# Side-chain changes in a minibinder against riboflavin synthase

The target is riboflavin synthase from Actinomycetota.

Target sequence: MFTGLIEEIGTVLALEQSPERPDAVLTVNASIVTADARPGDSIAVNGVCLTVVDLFADGSFTADVMPETIERSTLAQFEPGTRVNLERAMRADARLGGHIVQGHVDGIATLEVRVPGERWDDLRFSIDPALTRYIAEKGSISINGTSLTVTEVDASGFGVSIIPTTSEATTIGALQPGDRVNIEVDVLAKYVERALEARFETSTYQPAHLRQDSRPSRLSQPGQFNQPGQLNQAGHLNHPGHLNAEAAIATEGMLR

Starting binder sequence: MTAREQLRRDLVELKRQIEAAIRHISEAAAQAGGGRREYLAEQRRISVNQREAVERLLRVVDAM

Computed backbone of the complex, before any changes:
Amino acid sequence: MFTGLIEEIGTVLALEQSPERPDAVLTVNASIVTADARPGDSIAVNGVCLTVVDLFADGSFTADVMPETIERSTLAQFEPGTRVNLERAMRADARLGGHIVQGHVDGIATLEVRVPGERWDDLRFSIDPALTRYIAEKGSISINGTSLTVTEVDASGFGVSIIPTTSEATTIGALQPGDRVNIEVDVLAKYVERALEARFETSTYQPAHLRQDSRPSRLSQPGQFNQPGQLNQAGHLNHPGHLNAEAAIATEGMLR
Amino acid sequence: MTAREQLRRDLVELKRQIEAAIRHISEAAAQAGGGRREYLAEQRRISVNQREAVERLLRVVDAM
């Protein structure tokens, strides 16, 4: 588990296919995140959770990367010299910051516009509309493993504002229009979906000791949503709060 | 355990983790200077916002 607090910017040394393994081998130069690392530890590379295989005296490390991970992330674009955000996974003595980041890429976004400002830069990204329902204004998002606050969201994308110190501490400062980034949506979107599923199950699931039917027994709290299911249906408070919960399979869902 | 009870337990644990993060960032920021301190302050704000969102969701779950 990660926090989105970038500890250093590392450099890709190689991404190699091994004929003896189905996975690629990524080699990254680092110093801070590897100072206390051991084989088997997790390090996030641009928000992708990778397991350390080898560690070298110069601070570099290797990790195995499945072909699927390369295809579904910006790792496909890695070349020697590519700069990457690095964060160590939490240990028992946990270092946390930002929001909770799992290190699982939900999708790829493209930087469309960067507007310089006096005290911050405004960045606008495009992303698959299927993901924007999991993105909330004033919520958190991970961009290449960096935690940021969403300033706007609509059907085609979202915006963030970047203070100078974030630009200096992370690879976000070097982004140009057209650049692609790894996105992880806030884990709270998953919990909102589970809350909707749980409310839907209560409304449509009637244990022997409860006699409420599924249609009139709605919880009175706003913000419940209708269908249970996968995260892709209910990730944001901005999902319409109307519960027409025919949630017929009780597993589909959102209740307000 | 019901789905609601399990969700509530997971949210309580998530809140505890975020609170630990806020303490850790605050300690690190107290020892940092310059741009690192400002970066840590921004990250602390993001964590506080997430804690508040978890608290709101817990209130919703408790009212279910």

All structures and effects described here are a model's predictions, plausible but untested by experiment.

## The target's N-terminus and the contacts around it

Variant 1 introduces p.Ala21Gln in the binder's first helix, where the alanine only grazes target Gly97. The predicted effect is strongly positive, and this becomes the working design. Gln21 packs against target Thr3 and Ile100, while binder Gln50 gains packing and a hydrogen bond with target Ser140. The longer side chain probably spans a gap that a methyl group leaves open.

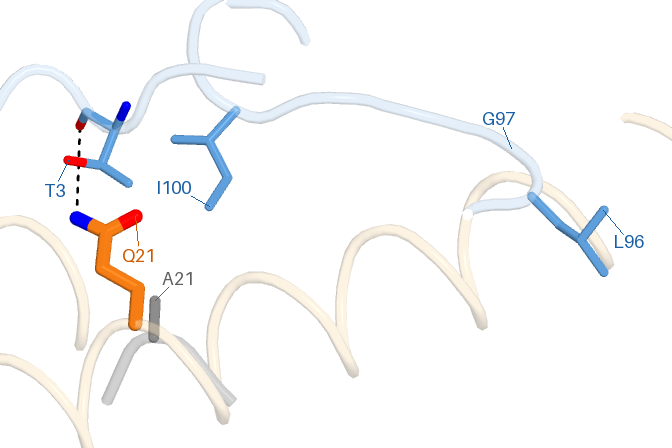
Close-up of p.Ala21Gln with target Thr3, Gly97 and Ile100, showing the old side chain in gray, the new one in orange and target residues in blue. Each close-up shows one of several predicted models, with close polar atoms joined by dashes; a bond that most other predictions lack is treated as absent in the text.

Variant 2 combines p.Ala3Arg, p.Leu11Phe, p.Gln43Arg and p.Leu57Phe. On the target, Ala3 brushes Ala198 and Glu201, Leu11 rests on Tyr191, and Leu57 on Tyr191 and Val192. Binder Gln43 packs against target Leu5 and hydrogen-bonds to the Ser147 backbone. The predicted effect is strongly negative, so the working design stands. The binder can no longer be placed reliably. Every replacement is larger, which suggests crowding, but none can be blamed individually.

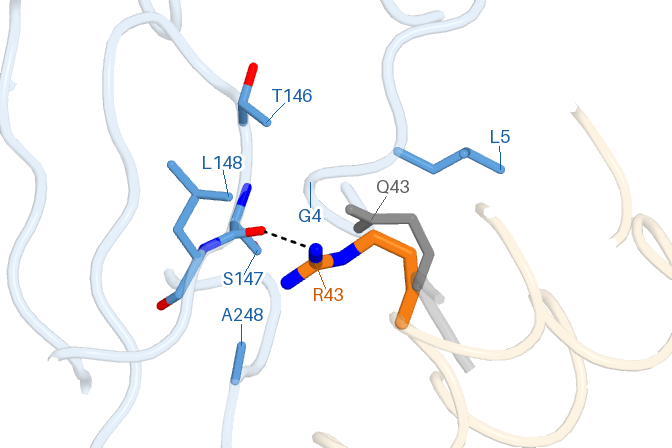
Close-up of p.Gln43Arg with target Leu5, Thr146, Ser147 and Leu148.

## The polar patch at target Ser140 and Asp186

Variant 3 makes p.Gln50Arg in the second helix, replacing the glutamine that packs and hydrogen-bonds with target Ser140. The predicted effect is neutral, and the change is not kept. Arg50 still lies against Ser140 and forms a salt bridge with target Asp186. The pose shifts, and binder His24 meets target Met90. The new charge pair may simply offset the lost hydrogen bond.

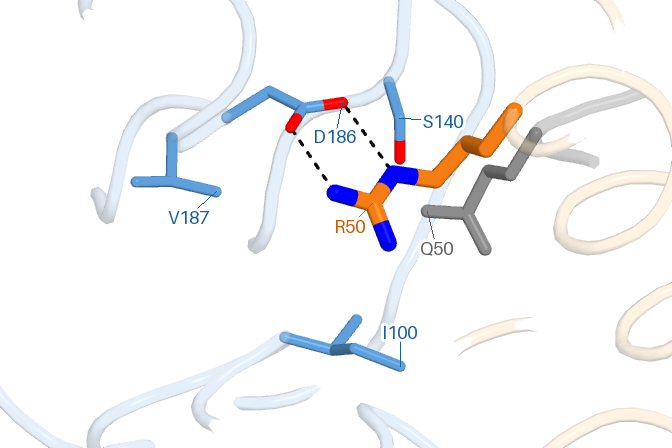
Close-up of p.Gln50Arg with target Ile100, Ser140 and Asp186.

Variant 4 joins p.Gln50Arg to p.Gln17Glu, p.Ala32Ser and p.Val54Ala. Beforehand, Gln50 engages target Ser140, Gln17 touches target Met1 and hydrogen-bonds to the Gly98 backbone, and Val54 sits on target Leu188. Ala32, in a binder loop, has no lasting partner. Together they have a positive predicted effect, and all four enter the working design.

Arg50 again pairs with target Asp186. Glu17 keeps Met1 but loses the hydrogen bond, and Ser32 stays free. Ala54 scarcely reaches target Leu188, which binder Leu14 now contacts. Because Arg50 alone is neutral, the gain presumably involves its companions, perhaps through repacking around Leu188.

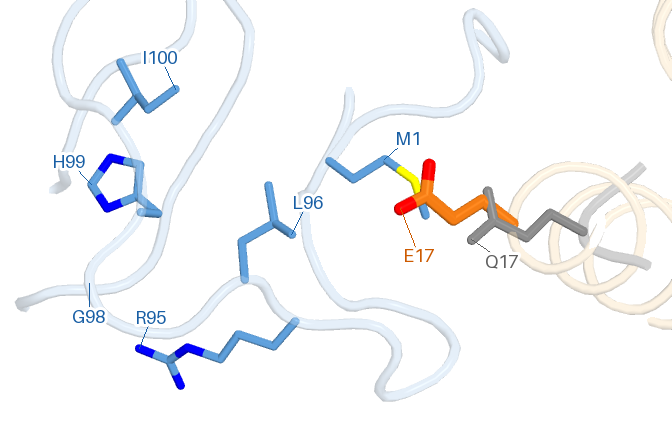
Close-up of p.Gln17Glu with target Met1, Leu96 and Gly98.

## The surface around target Leu5 and Ser147

Variant 5 carries p.Arg36Lys, p.Leu40Phe and p.Asn49Phe. Arg36 hydrogen-bonds to the backbone of target Ile6, Leu40 packs against target Leu5, and Asn49 makes no persistent contact. Here the predicted effect is negative, and the set is dropped. Lys36 loses the hydrogen bond and only skims target Glu7. Phe40 retains Leu5, Phe49 reaches target Lys138, and binder Leu14 and Glu17 pick up target His99 and Gly97, respectively. The added packing may not repay the loss of arginine's longer, branched hydrogen-bond donor, though no change is isolated.

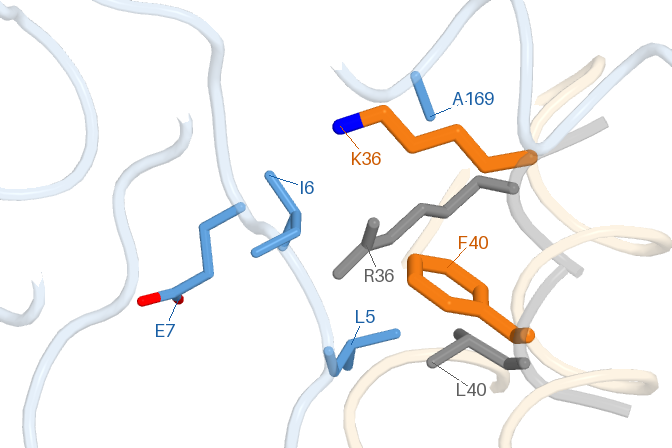
Close-up of p.Arg36Lys and p.Leu40Phe with target Leu5, Ile6 and Glu7.

Variant 6 tests p.Gln43Lys, at the residue that links target Leu5 with the Ser147 backbone. Its predicted effect is negative, leaving the working design as it is. Lys43 preserves the backbone hydrogen bond but leaves Leu5. Binder Tyr39 also loses its packing on target Ile6 and its hydrogen bond to target Thr146. With these neighbors, including binder Leu40, lysine seems to unsettle the local fit.

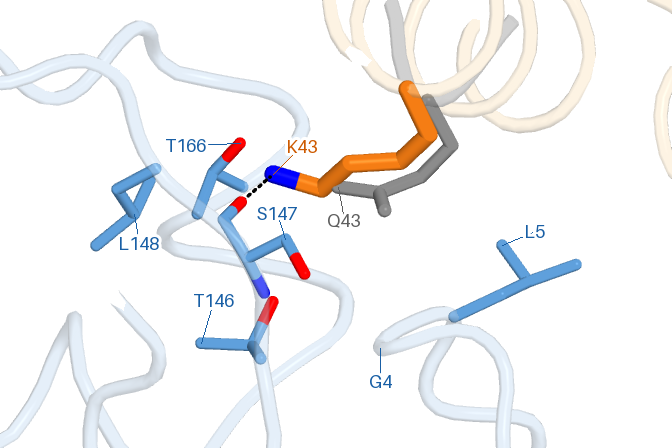
Close-up of p.Gln43Lys with target Leu5, Thr146 and Ser147.

## The binder's first helix and the polar patch

Variant 7 makes p.Gln31Ala, at a first-helix position with no stable target contact. The predicted effect is negligible, and Gln31 stays. Ala31 is equally detached, which probably explains the tolerance. Elsewhere, binder Leu14 trades target Leu188 for His99, and binder Glu17 gains target Leu96.

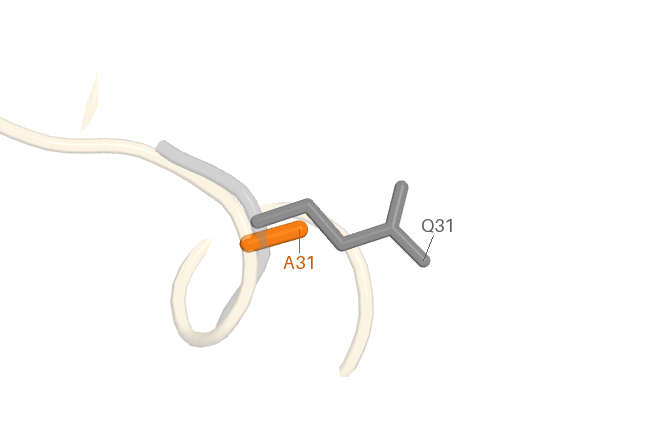
Close-up of p.Gln31Ala, with no target residue near enough to be drawn.

Variant 8 pairs p.Ala3Glu with three reversions, p.Glu17Gln, p.Gln21Ala and p.Arg50Gln. On the target, Ala3 lightly touches Ala198 and Glu201, Glu17 contacts Met1, Gln21 contacts Thr3, and Arg50 lies on Ser140 and pairs with Asp186. A large negative effect is predicted, and the variant is discarded.

Ala21 loses its hold, Gln50 makes only glancing contacts, Gln17 moves to target Leu96, and Glu3 remains marginal. The pose shifts, and binder Tyr39 again loses target Ile6 and Thr146. Given variant 1, removing Gln21 probably contributes, although its share cannot be separated.

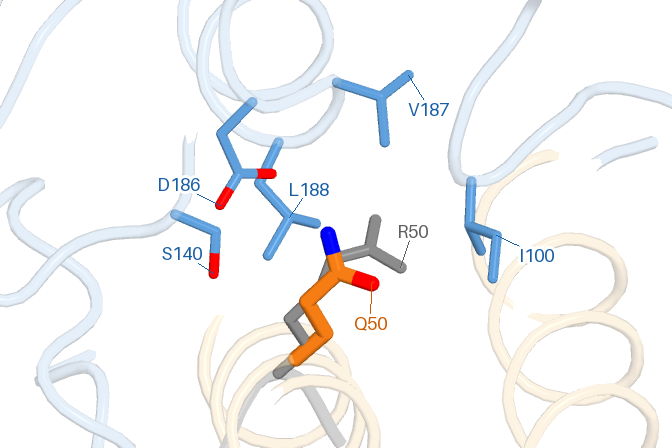
Close-up of p.Arg50Gln with target Ile100, Ser140, Asp186 and Leu188.

## The target's Tyr191 helix and C-terminal tail

Variant 9 comprises p.Thr2His, p.Gln6Arg, p.Leu7Ile and p.Leu57Phe. Thr2 has no regular partner, and Gln6 grazes target Arg194. Leu7 packs against target Tyr191, Arg194 and Ala195, and Leu57 against target Tyr191, Val192 and Met254. The combination is predicted to have a negative effect and is not adopted.

His2 and Arg6 add nothing, while Ile7 loses Tyr191. Phe57 spreads onto target Leu188, Ala195 and Ala245, and binder Met64 slides from target Ala198 to Ala195. Isoleucine's branching near the backbone or phenylalanine's bulk could spoil the fit between the helices.

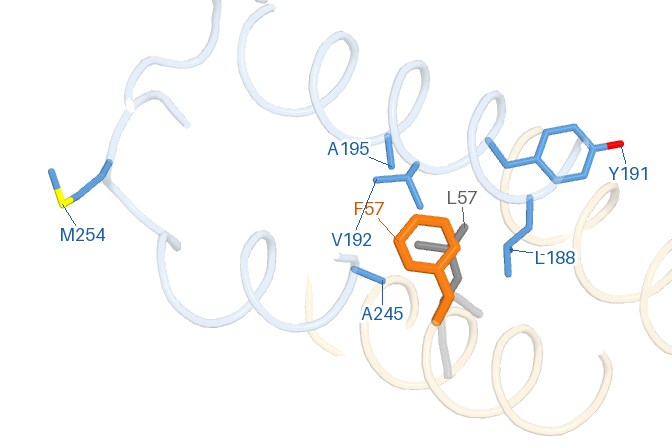
Close-up of p.Leu57Phe with target Leu188, Tyr191, Val192 and Ala195.

Variant 10 has only p.Leu7Gln, replacing the leucine that covers target Tyr191, Arg194 and Ala195. The predicted effect is negative, so Leu7 remains. Gln7 holds on to Arg194 alone. A polar amide is probably a poor match for the tyrosine ring and alanine methyl. Since Ile7 also loses Tyr191, leucine's shape may matter as well as its hydrophobicity.

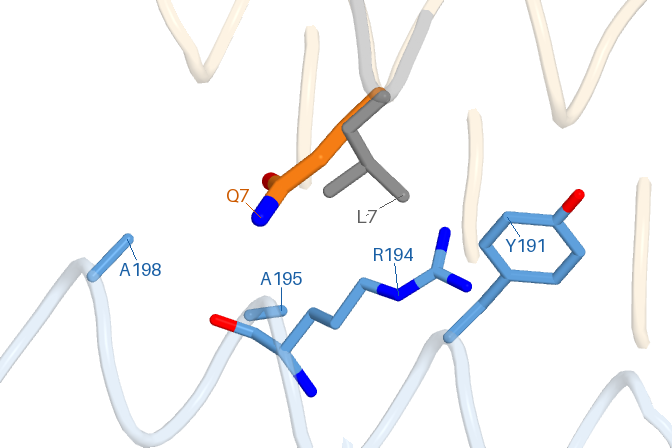
Close-up of p.Leu7Gln with target Tyr191, Arg194 and Ala195.

Variant 11 makes p.Arg56Gln, where the arginine lies against Met254 and Leu255 in the target's tail. The predicted effect is neutral, and the working design keeps Arg56. Gln56 gives up these contacts and merely brushes target Ala245. The tail may be too mobile to offer a useful anchor.

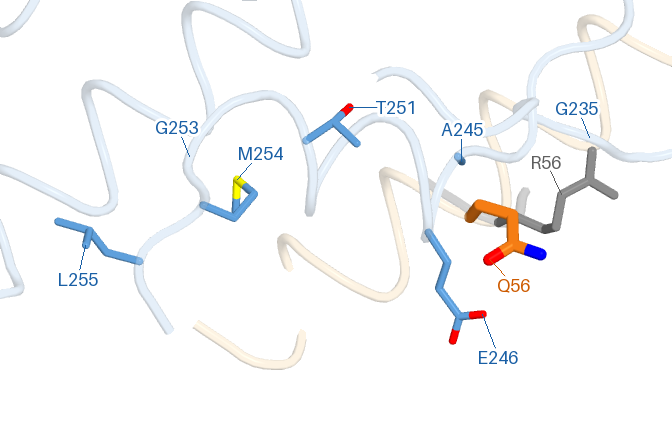
Close-up of p.Arg56Gln with target Ala245, Met254 and Leu255.

## Contacts at target Tyr191 and Leu5

Variant 12 brings together p.Leu14Thr, p.Leu40Ser and p.Gln43Lys. Leu14 packs against target Val187, Leu188 and Tyr191. Leu40 and Gln43 both touch target Leu5, and Gln43 also bonds to the target's Ser147 backbone. The predicted effect is positive, and the working design takes all three changes.

Thr14 packs against Tyr191 and adds a hydrogen bond to it, while Ser40 largely withdraws from Leu5. Lys43 now packs against both Leu5 and Ser147 and keeps the backbone bond. Binder His24 gains target Thr3 and Met90, and binder Ile25 gains Thr3. Lysine alone is unfavorable in variant 6, so context evidently matters. The smaller residues at 14 and 40 may let the helices settle closer and accommodate it.

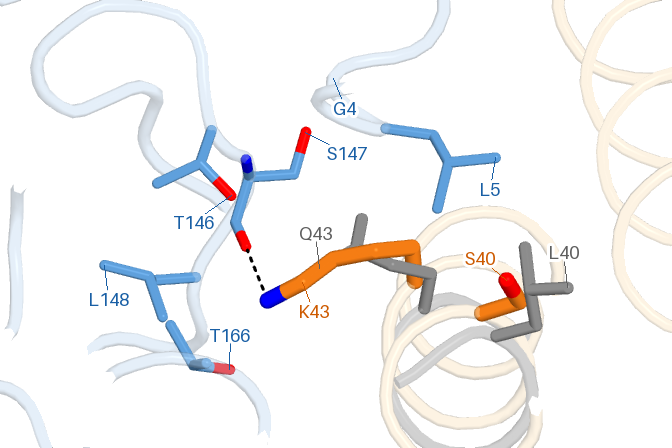
Close-up of p.Gln43Lys and p.Leu40Ser with target Leu5, Thr146 and Ser147.

Variant 13 introduces p.Leu57Ile at the leucine resting on target Tyr191 and Val192. Essentially no effect is predicted, and Leu57 is retained. Ile57 keeps Val192 and exchanges Tyr191 for target Leu188. Either aliphatic shape appears to suit this hydrophobic stretch.

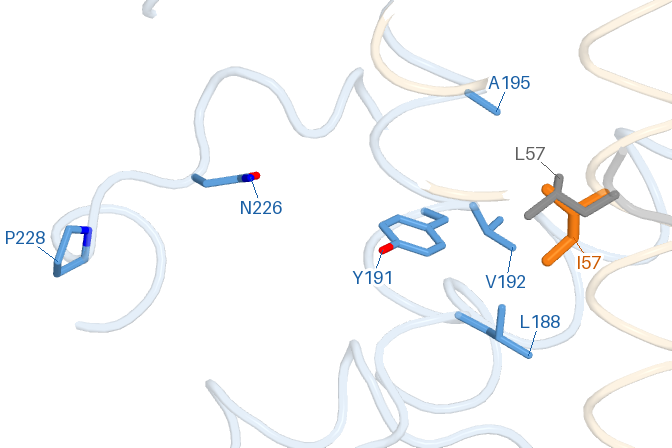
Close-up of p.Leu57Ile with target Leu188, Tyr191 and Val192.

## The target's Leu96 and Thr165 regions

Variant 14 makes p.Arg16Phe, where the arginine just reaches target Leu96. Its predicted effect is neutral, and it is not carried forward. Phe16 only grazes target Arg95, so the ring probably sits too far out to bury much surface.

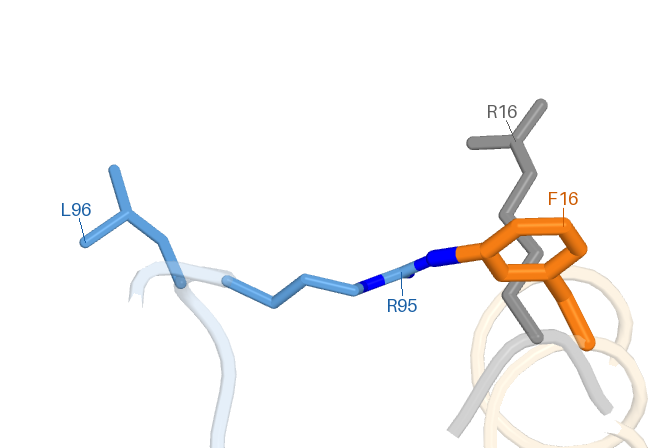
Close-up of p.Arg16Phe with target Arg95 and Leu96.

Variant 15 combines p.Leu7Gln, p.Glu38Thr and p.Glu42Tyr. Leu7 covers target Tyr191, Arg194 and Ala195, and Glu38 packs against target Thr165. Glu42 lies on target Ile163 and hydrogen-bonds to Thr166. The predicted effect is strongly negative, and the working design is unchanged. No dependable pose emerges. Gln7 is already unfavorable alone, and altering the glutamates may also weaken a separate patch, but their individual roles are unresolved.

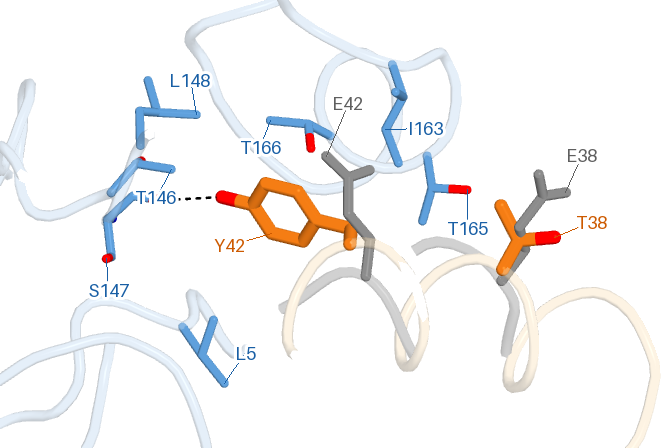
Close-up of p.Glu42Tyr and p.Glu38Thr with target Ile163, Thr165 and Thr166.

## What the target wants from a binder

The best design is variant 12, which is predicted to be far better than the start and has a confidently modelled interface. It carries p.Leu14Thr, p.Gln17Glu, p.Ala21Gln, p.Ala32Ser, p.Leu40Ser, p.Gln43Lys, p.Gln50Arg and p.Val54Ala.

Final binder sequence: MTAREQLRRDLVETKREIEAQIRHISEAAAQSGGGRREYSAEKRRISVNRREAAERLLRVVDAM

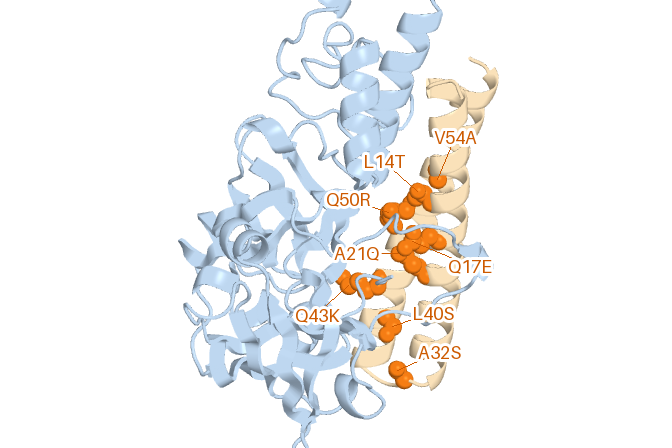
The final complex, with the target in pale blue, the binder in pale orange and side chains that differ from the start as orange spheres.

Along the target's Tyr191 helix, the predictions favor aliphatic packing from binder Leu7, Leu11 and either leucine or isoleucine at 57. Small residues at 14 and 54 fit beside these, with Thr14 bonding to Tyr191, and binder Asp10 pairs with target Arg194. At the target's N-terminus, the clearest preference is for Gln21, long enough to reach Thr3 and hydrogen-bond to the Phe2 backbone.

On the binder's second helix, the favored design offers hydrogen-bond donors to exposed target backbone: Arg36 and Tyr39 to Ile6, and Lys43 to Ser147. Binder Glu42 bonds to target Thr166, Ile46 covers target Leu148, and Arg50 pairs with target Asp186. Lys43 and Arg50 are favored only in combination with other changes.

The predictions argue against a polar amide at binder position 7, alanine at 21, and enlarging several interface residues at once. Phenylalanine at 57 and replacements of Arg36, Glu38 or Glu42 also warrant caution, although they appear only in combined variants. The changes tried at peripheral positions 16, 31 and 56 offer no predicted gain.